A glycine at the end of a helix is the most distinctive residue of this site: with no side chain, it leaves its backbone open to a binder. The target was an ArnR1-like winged helix-turn-helix domain-containing protein from unclassified Candidatus Bathyarchaeota, and the binder was a nanobody. Every structure and binding outcome here was computed, not measured.

Target sequence: MEYERLTGRRGFLEIAESVLLSVGEGKRKTHIMYAANLNWKQLSRYLGFLERKGFIKHSDSNDVYELTDKGVRLLEVCRELRKLLS

Starting nanobody: DVQLVESGGGLVQPGGSLRLSCAASGFTSSIKTMGWFRQAPGKEREFIGAIYVSLGYIFYAVSEWGRFTISRDNSKNTLYLQMNSLRPEDTAVYYCAAKLGYSNVRSLNYDYWGQGTLVTVSS

The predicted pose of the binder on its target:
């Protein structure tokens, strides 16, 4: 979002989109952290929030997550917002 | 069931281009993800890229370096792979795949696979 870029900080939607796409690629937590440019505490908060709201679900194996239909809808919102701001 | 048929393979010289097509038919409304894979002789099948059908988000293997482009024609249920700057190393059977979910697009756990189309890059 352009406002968030002006403050020098990434906004929630930019970070959430990066995390969701990394989950869709099957990246494990450490690779999601690197891809989204987050520290461990930030990553844990985002994954926890996204899971509580039903955007992702945890696979019990090797810290792997999966996107839900709701998570894909959030990606759609992010994409539409980018179109409006471009 | 879903049926996938690849086409557009053939012989091409190094530096050339090819466009592969994958026509999906049957119960296509349940498809969430479509992907391209390839298998060179003596090698394991490898991921090229995938698309989330409804959203158009596209994922590429890191090794692509921008030579390959995935696109989809929703009205025809057809997935495309545009391949440019082809090299002999790109010689492989290219497979289209479809998945009923969104999990781990890079894995081989796709629900439906085409029979493949051969691409040969040679002088």
């Amino acid at each position: 979002m352009e406002y968030e870029r002006l403050t020098g900080r990434r906004g929630f939607l930019e970070i959430a989109e990066s995390v969701l796409l990394s989950v869709g690629e099957g990246k494990r937590k450490t690779h999601i952290m690197y891809a989204a440019n987050l520290n461990w505490k930030q990553l844990s908060r985002y994954l926890g929030f996204l899971e509580r709201k039903g955007f992702i679900k945890h696979s019990d194996s090797n810290d792997v997550y999966e996107l839900t239909d709701k998570g894909v809808r959030l990606l759609e919102v992010c994409r539409e917002l980018r179109k409006l701001l471009s | 069931d879903v049926q996938l048929v690849e086409s557009g393979g053939g012989l091409v010289q190094p530096g050339g281009s090819l466009r592969l097509s994958c026509a999906a038919s049957g119960f296509t409304s349940s498809i969430k993800t479509m992907g391209w894979f390839r298998q060179a002789p003596g090698k394991e099948r490898e991921f090229i890229g995938a698309i989330y059908v409804s959203l158009g988000y596209i994922f590429y293997a890191v090794s692509e370096w921008g030579r390959f482009t995935i696109s989809r024609d929703n009205s025809k249920n057809t997935l495309y792979l545009q391949m440019n700057s082809l090299r002999p190393e790109d010689t492989a059977v290219y497979y289209c795949a479809a998945k009923l979910g969104y999990s781990n697009v890079r894995s081989l756990n796709y629900d439906y696979w085409g029979q493949g189309t051969l691409v040969t890059v040679s002088s």

Numbering is sequential along each chain. Initially, the nanobody's CDR3 loop made backbone hydrogen bonds to that glycine, Gly24, while CDR2 covered target Leu21, Leu67, Val72 and Leu75. Each mutant was compared with its parent, the best design so far.

## Mutant 1: Y52F and R106H

Y52F in CDR2 and R106H in CDR3 gave a predicted loss. The parent's Tyr52 rested against target Leu67, and its Arg106 formed a salt bridge with target Glu25. The mutant could not be placed reliably. Histidine, shorter and mostly neutral, would probably lose that bridge, though removing the tyrosine hydroxyl may also have mattered.

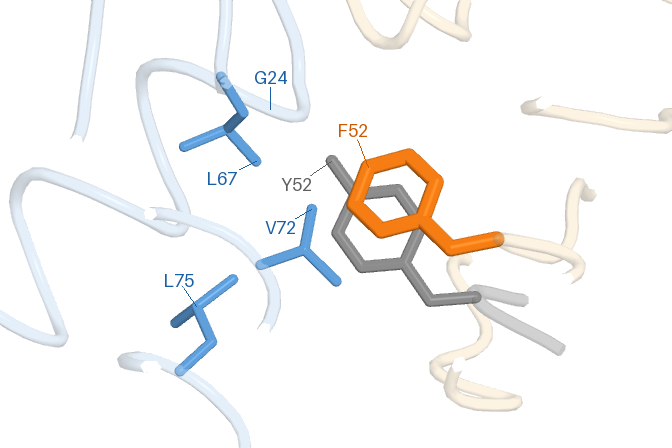
Y52F near target Gly24, Leu67, Val72 and Leu75, with the old side chain gray, the new one orange and target residues blue. Dashes in these pictures mark polar contacts in a single prediction; only those that persist from model to model count as bonds in the text.

## Mutant 2: L55I and Y102F

With L55I in CDR2 and Y102F in CDR3, the nanobody was predicted to bind far more tightly, and it became the parent. Ile55 kept leucine's contacts with target Val72 and Glu76, added Leu75, and hydrogen-bonded through its backbone to Arg79. Where Tyr102 had met only target Val72, Phe102 also lay against Leu67, Thr68 and Asp69.

Elsewhere, binder Lys32 gained a salt bridge to target Asp69, and binder Tyr52 reached Val72 and Leu75. Binder Tyr57 gave up its hydrogen bonds to target Glu17 and Leu75, along with its packing against the latter. Broader nonpolar contact plausibly outweighed this, but neither mutation can be credited alone.

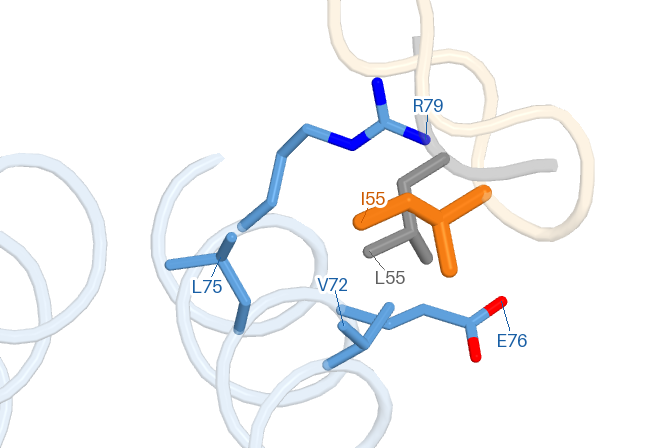
L55I beside target Val72, Leu75, Glu76 and Arg79.

## Mutant 3: Y57M and F59I

The CDR2 pair Y57M and F59I weakened predicted binding. Tyr57 had lain against target Leu21 and Arg79, and Phe59 across target Leu21, Gly24 and Glu25. Methionine traded Arg79 for Gly24, which isoleucine only grazed. The nanobody shifted, bringing its Ser54 to target Glu76 and Arg79 but breaking its Lys32 salt bridge. The replacements apparently covered this surface less well than the rings.

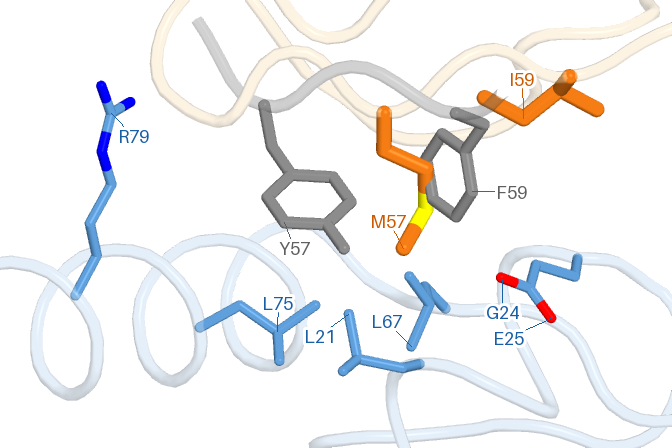
Y57M and F59I among target Leu21, Gly24, Glu25 and Arg79.

## Mutant 4: S54K and G56Y

A predicted loss followed S54K and G56Y in CDR2. The parent's Ser54 and Gly56 had only brushed target Val72 and Arg79, respectively. Lysine found no lasting partner, tyrosine bonded to Arg79 only through backbone, and binder Phe59 lost target Gly24. The added bulk seemed to offer no useful packing.

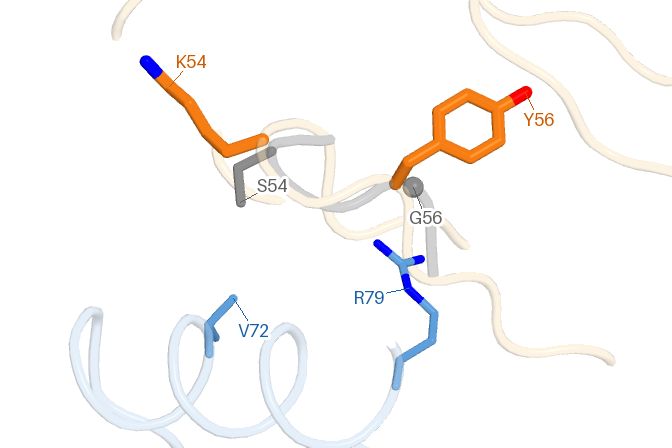
S54K and G56Y near target Val72 and Arg79.

## Mutant 5: Y57T and S103I

Combining Y57T with S103I in CDR3 produced a large predicted loss. Thr57 scarcely reached target Leu21 and Arg79, where tyrosine had packed, and Ile103 lost serine's contact with target Glu66. The binder's Lys32 salt bridge disappeared, as did some packing by its Tyr52 and Phe102, suggesting a disturbance across the interface.

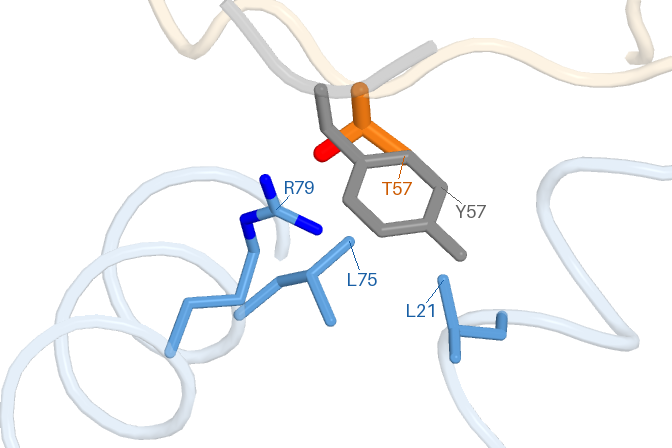
Y57T facing target Leu21, Leu75 and Arg79.

## Mutant 6: Y57T and F102Y

Y57T with F102Y left predicted binding about the same, and the parent was kept. Thr57 again made only glancing contact. Tyr102 retained phenylalanine's packing and added a hydrogen bond to target Asp69, while binder Arg106 lost its salt bridge. A ring at position 57 was thus dispensable here, which casts suspicion on S103I in the previous mutant, unless Tyr102 was compensating.

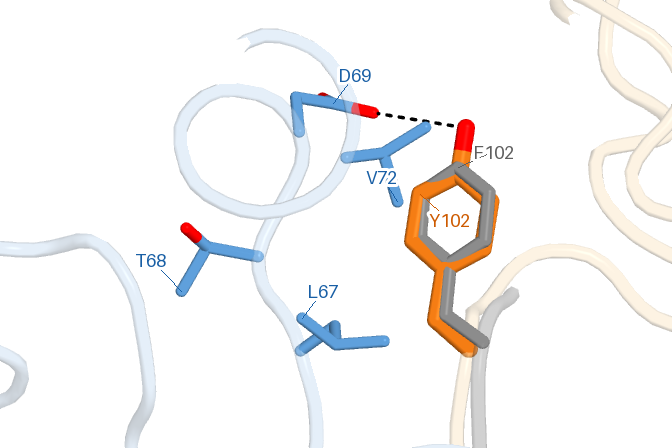
F102Y against target Leu67, Thr68, Asp69 and Val72.

## Mutant 7: Y57H and F59M

The mutant carrying Y57H and F59M was predicted to bind far more weakly. His57 kept target Leu21 and hydrogen-bonded to Glu25, but left Arg79. Met59 held target Glu25 while losing Leu21 and Gly24. As in mutant 3, the nanobody moved and its Lys32 salt bridge broke, suggesting that the original rings helped set its orientation.

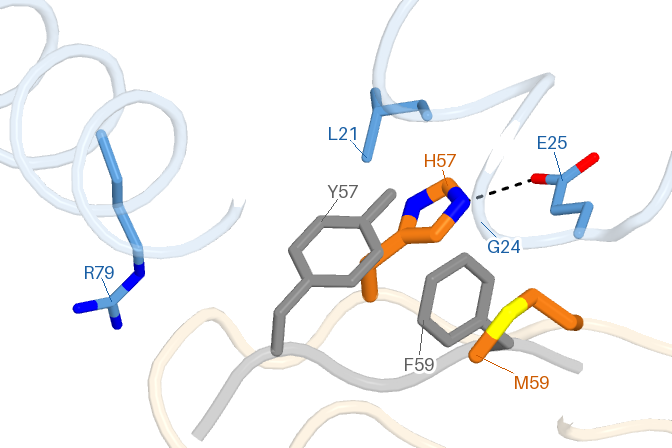
Y57H and F59M with target Leu21, Gly24, Glu25 and Arg79.

## Mutant 8: S54V and F59I

S54V and F59I brought a large predicted loss. No dependable pose emerged, so the explanation rests on the parent, whose Ser54 hardly met the target while its Phe59 spanned target Leu21, Gly24 and Glu25. Branched isoleucine may be a poor substitute for a flat ring lying over glycine.

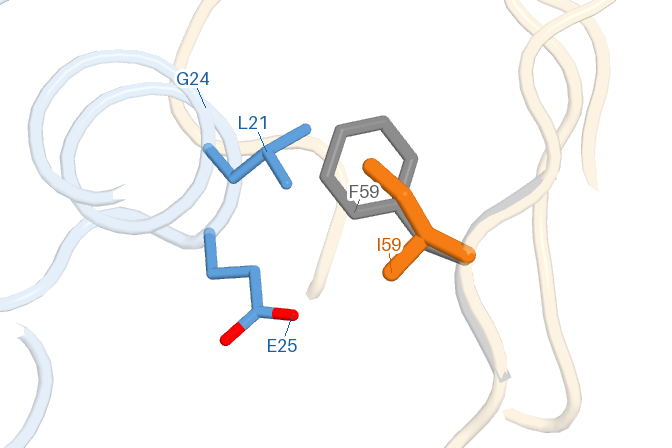
F59I laid onto the parent's pose, near target Leu21, Gly24 and Glu25.

## Mutant 9: I55E and S103N

Predicted binding fell sharply with I55E and S103N, and the mutant's placement was uncertain. Ile55 had nestled against target Val72, Leu75 and Glu76, so glutamate would put a negative charge beside nonpolar groups and another acid. Asparagine may also have upset binder Ser103's contact with target Glu66.

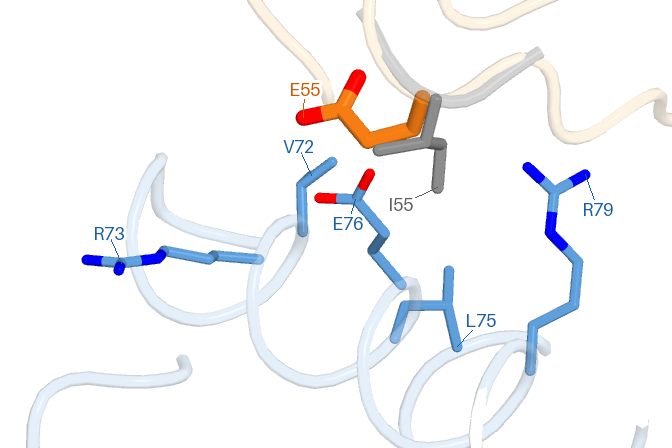
I55E laid onto the parent's pose, beside target Val72, Leu75, Glu76 and Arg79.

## Mutant 10: K32Y and N104Q

K32Y in CDR1 and N104Q in CDR3 led to much weaker predicted binding, without a trustworthy pose. Tyrosine could not reproduce Lys32's salt bridge to target Asp69. Glutamine lengthened a side chain that had fitted against target Glu25 and Gly26. Either could account for the loss.

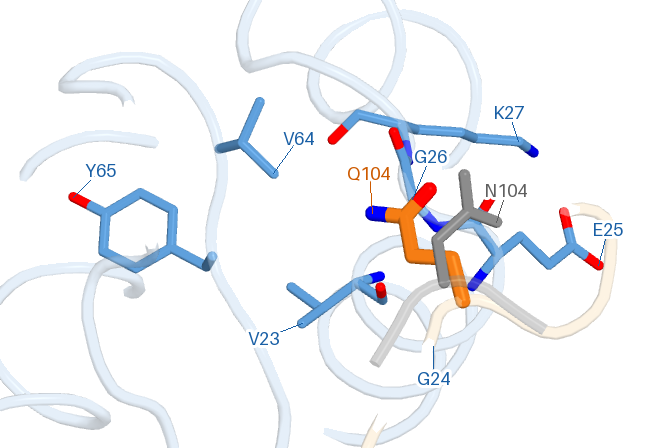
N104Q laid onto the parent's pose, near target Gly24, Glu25 and Gly26.

## Mutant 11: F102Y and N104T

Together, F102Y and N104T caused a large predicted loss. Tyr102 preserved the ring's packing, this time without a hydrogen bond to target Asp69. Thr104 kept asparagine's contact with target Gly26 but lost Glu25. Since F102Y had been tolerated in mutant 6, threonine was the likelier cause, though the small contact change hardly explains so large an effect.

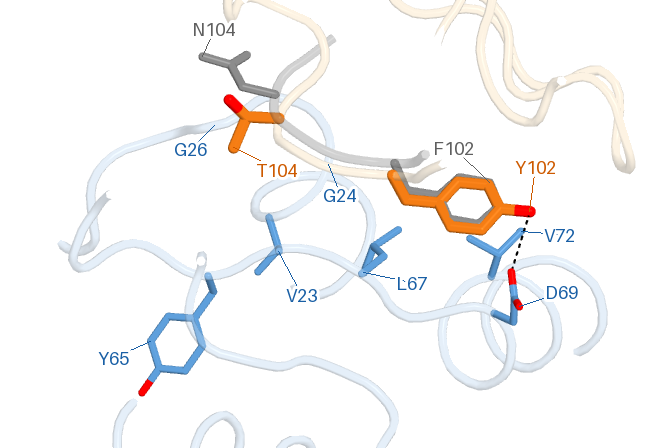
F102Y and N104T with target Gly24, Gly26, Leu67, Asp69 and Val72.

## Mutant 12: I55T and Y57F

I55T and Y57F gave a predicted gain, and both passed into the new parent. Phe57 kept tyrosine's contacts with target Leu21 and Arg79 and added Leu75. Thr55 stayed against target Val72 and Glu76 but lost Leu75 and the backbone bond to Arg79; binder Tyr52 also left Leu75. A ring without a hydroxyl may suit the two leucines, and threonine the partly polar surface near Glu76, but their contributions were not separated.

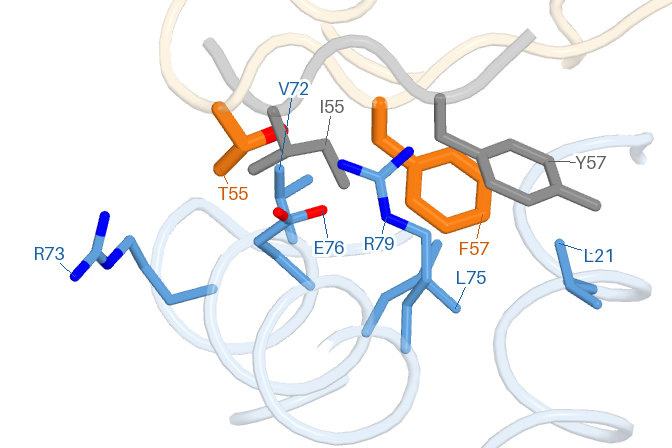
I55T and Y57F among target Leu21, Val72, Leu75, Glu76 and Arg79.

## Mutant 13: T55V and N104Q

With T55V and N104Q, the nanobody was predicted to bind far more weakly. Val55 touched target Val72 and Glu76 just as threonine had. Gln104 made a backbone hydrogen bond to target Gly24 but lost asparagine's packing against Glu25 and Gly26. That loss, together with mutant 10, points tentatively to glutamine.

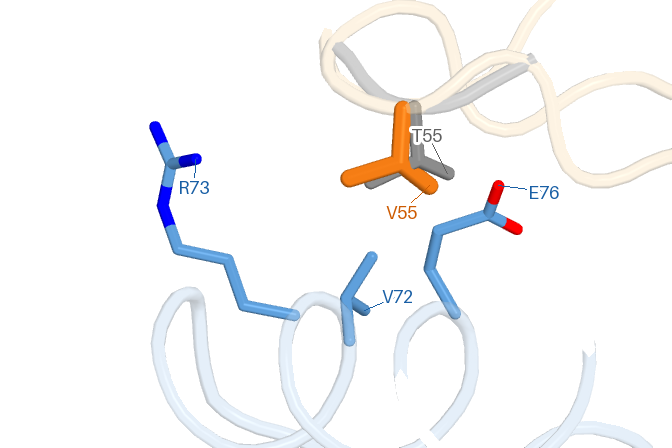
T55V beside target Val72, Arg73 and Glu76.

## Mutant 14: N104Y and R106K

The CDR3 pair N104Y and R106K yielded a large predicted loss and no reliable placement. Both original residues had contacted target Glu25. Tyrosine may have been too bulky there, and lysine, although still positive, lacks arginine's reach and broad hydrogen-bonding head.

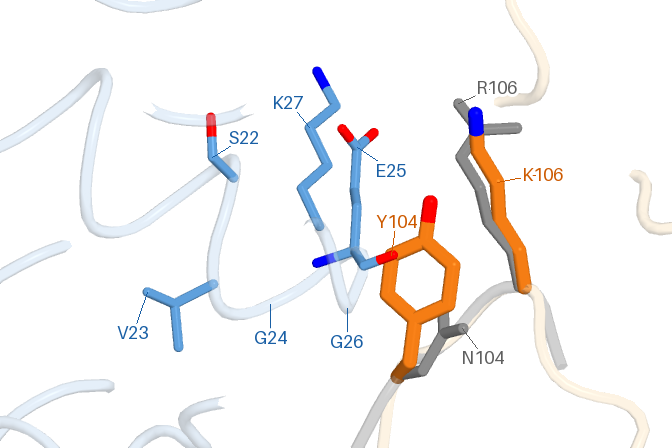
N104Y and R106K laid onto the parent's pose, near target Gly24, Glu25 and Gly26.

## Mutant 15: G56W and F57M

Much weaker binding was predicted for G56W with F57M, and the pose was unresolved. The parent's Gly56 had skimmed target Arg79, while its Phe57 covered Leu21, Leu75 and Arg79. Tryptophan might have crowded or reshaped the loop, and flexible methionine might have filled the ring's place poorly.

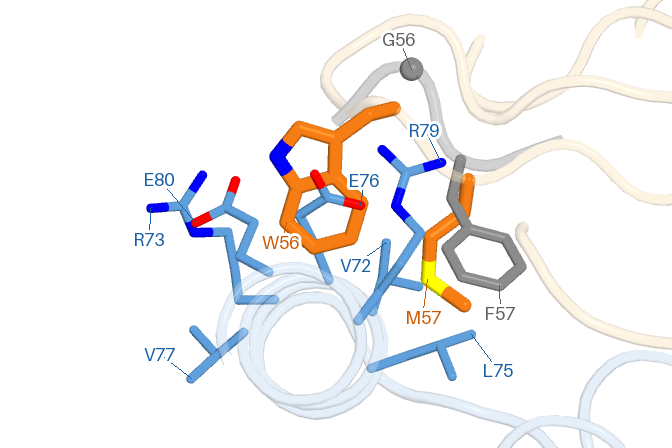
G56W and F57M laid onto the parent's pose, beside target Leu75, Glu76 and Arg79.

## Mutant 16: F59Y and N104Y

F59Y and N104Y resulted in a large predicted loss, with no convincing pose. The first added a hydroxyl to the ring over target Leu21, Gly24 and Glu25, where burying it could be costly. The second repeated mutant 14's bulky substitution beside target Glu25 and Gly26, so the hydroxyl cannot be singled out.

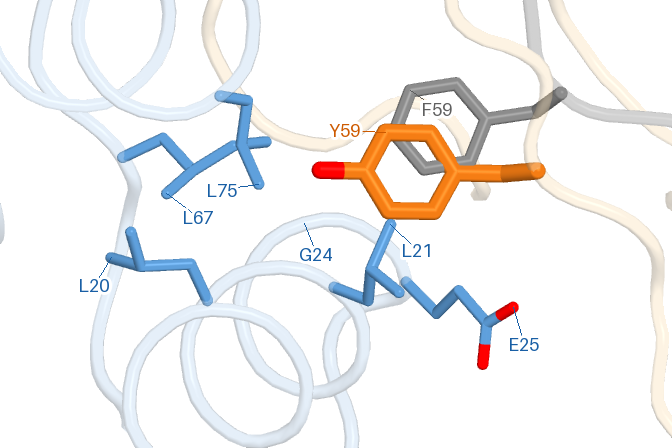
F59Y near target Leu21, Gly24, Glu25 and Leu67.

## Mutant 17: F57Y and F59R

For F57Y with F59R, predicted binding was far weaker and the placement doubtful. Tyr57 restored a hydroxyl near target Leu21, Leu75 and Arg79, which earlier parents had accommodated. Arg59 was therefore more suspect: despite nearby target Glu25, it put a flexible, charged chain where a ring had covered Leu21 and Gly24.

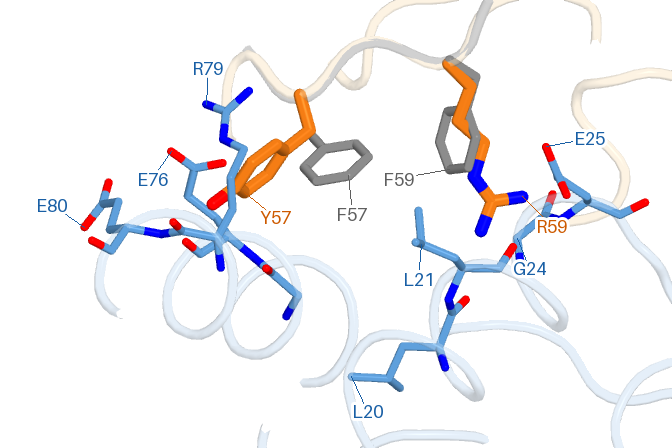
F57Y and F59R laid onto the parent's pose, with target Leu21, Gly24, Glu25, Leu75 and Arg79.

## What the target wants

The best design was mutant 12, which differed from the start by L55T, Y57F and Y102F. It was predicted to bind far more tightly than the start, with moderate confidence in the modelled interface.

Final nanobody: DVQLVESGGGLVQPGGSLRLSCAASGFTSSIKTMGWFRQAPGKEREFIGAIYVSTGFIFYAVSEWGRFTISRDNSKNTLYLQMNSLRPEDTAVYYCAAKLGFSNVRSLNYDYWGQGTLVTVSS

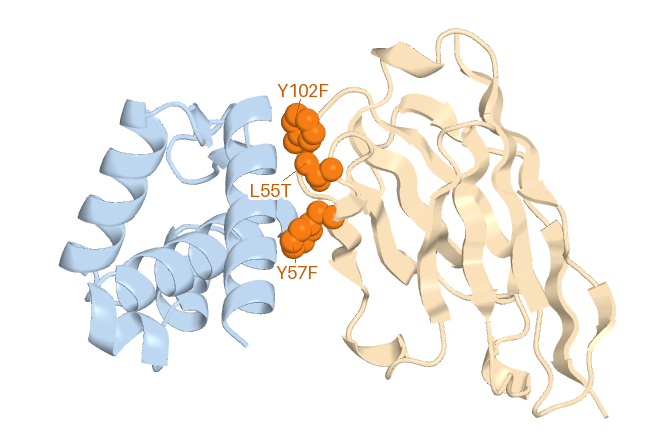
The final complex, with the target pale blue, the binder pale orange and side chains that differ from the start as orange spheres.

The predictions favored aromatic rings over the target's nonpolar surface: binder Phe57 against Leu21, Leu75 and Arg79, binder Phe59 across Leu21, Gly24 and Glu25, and binder Tyr52 and Phe102 against Leu67 and Val72. At binder position 55, they favored an uncharged, branched residue, threonine or isoleucine, facing target Val72 and Glu76.

Around this core, the preferred design paired binder Lys32 and Arg106 with target Asp69 and Glu25, respectively, and bonded the backbones of binder Val105 and target Gly24. It kept the compact polar residues Ser103, against target Glu66, and Asn104, against target Glu25 and Gly26.

Every mutant that replaced binder Phe59 or Asn104 was predicted to bind more weakly. The predictions also disfavored extra bulk at binder positions 54, 56 and 103, an acid at 55, and replacement of either salt-bridging residue. Because mutations always came in pairs, each single-position preference remains an inference.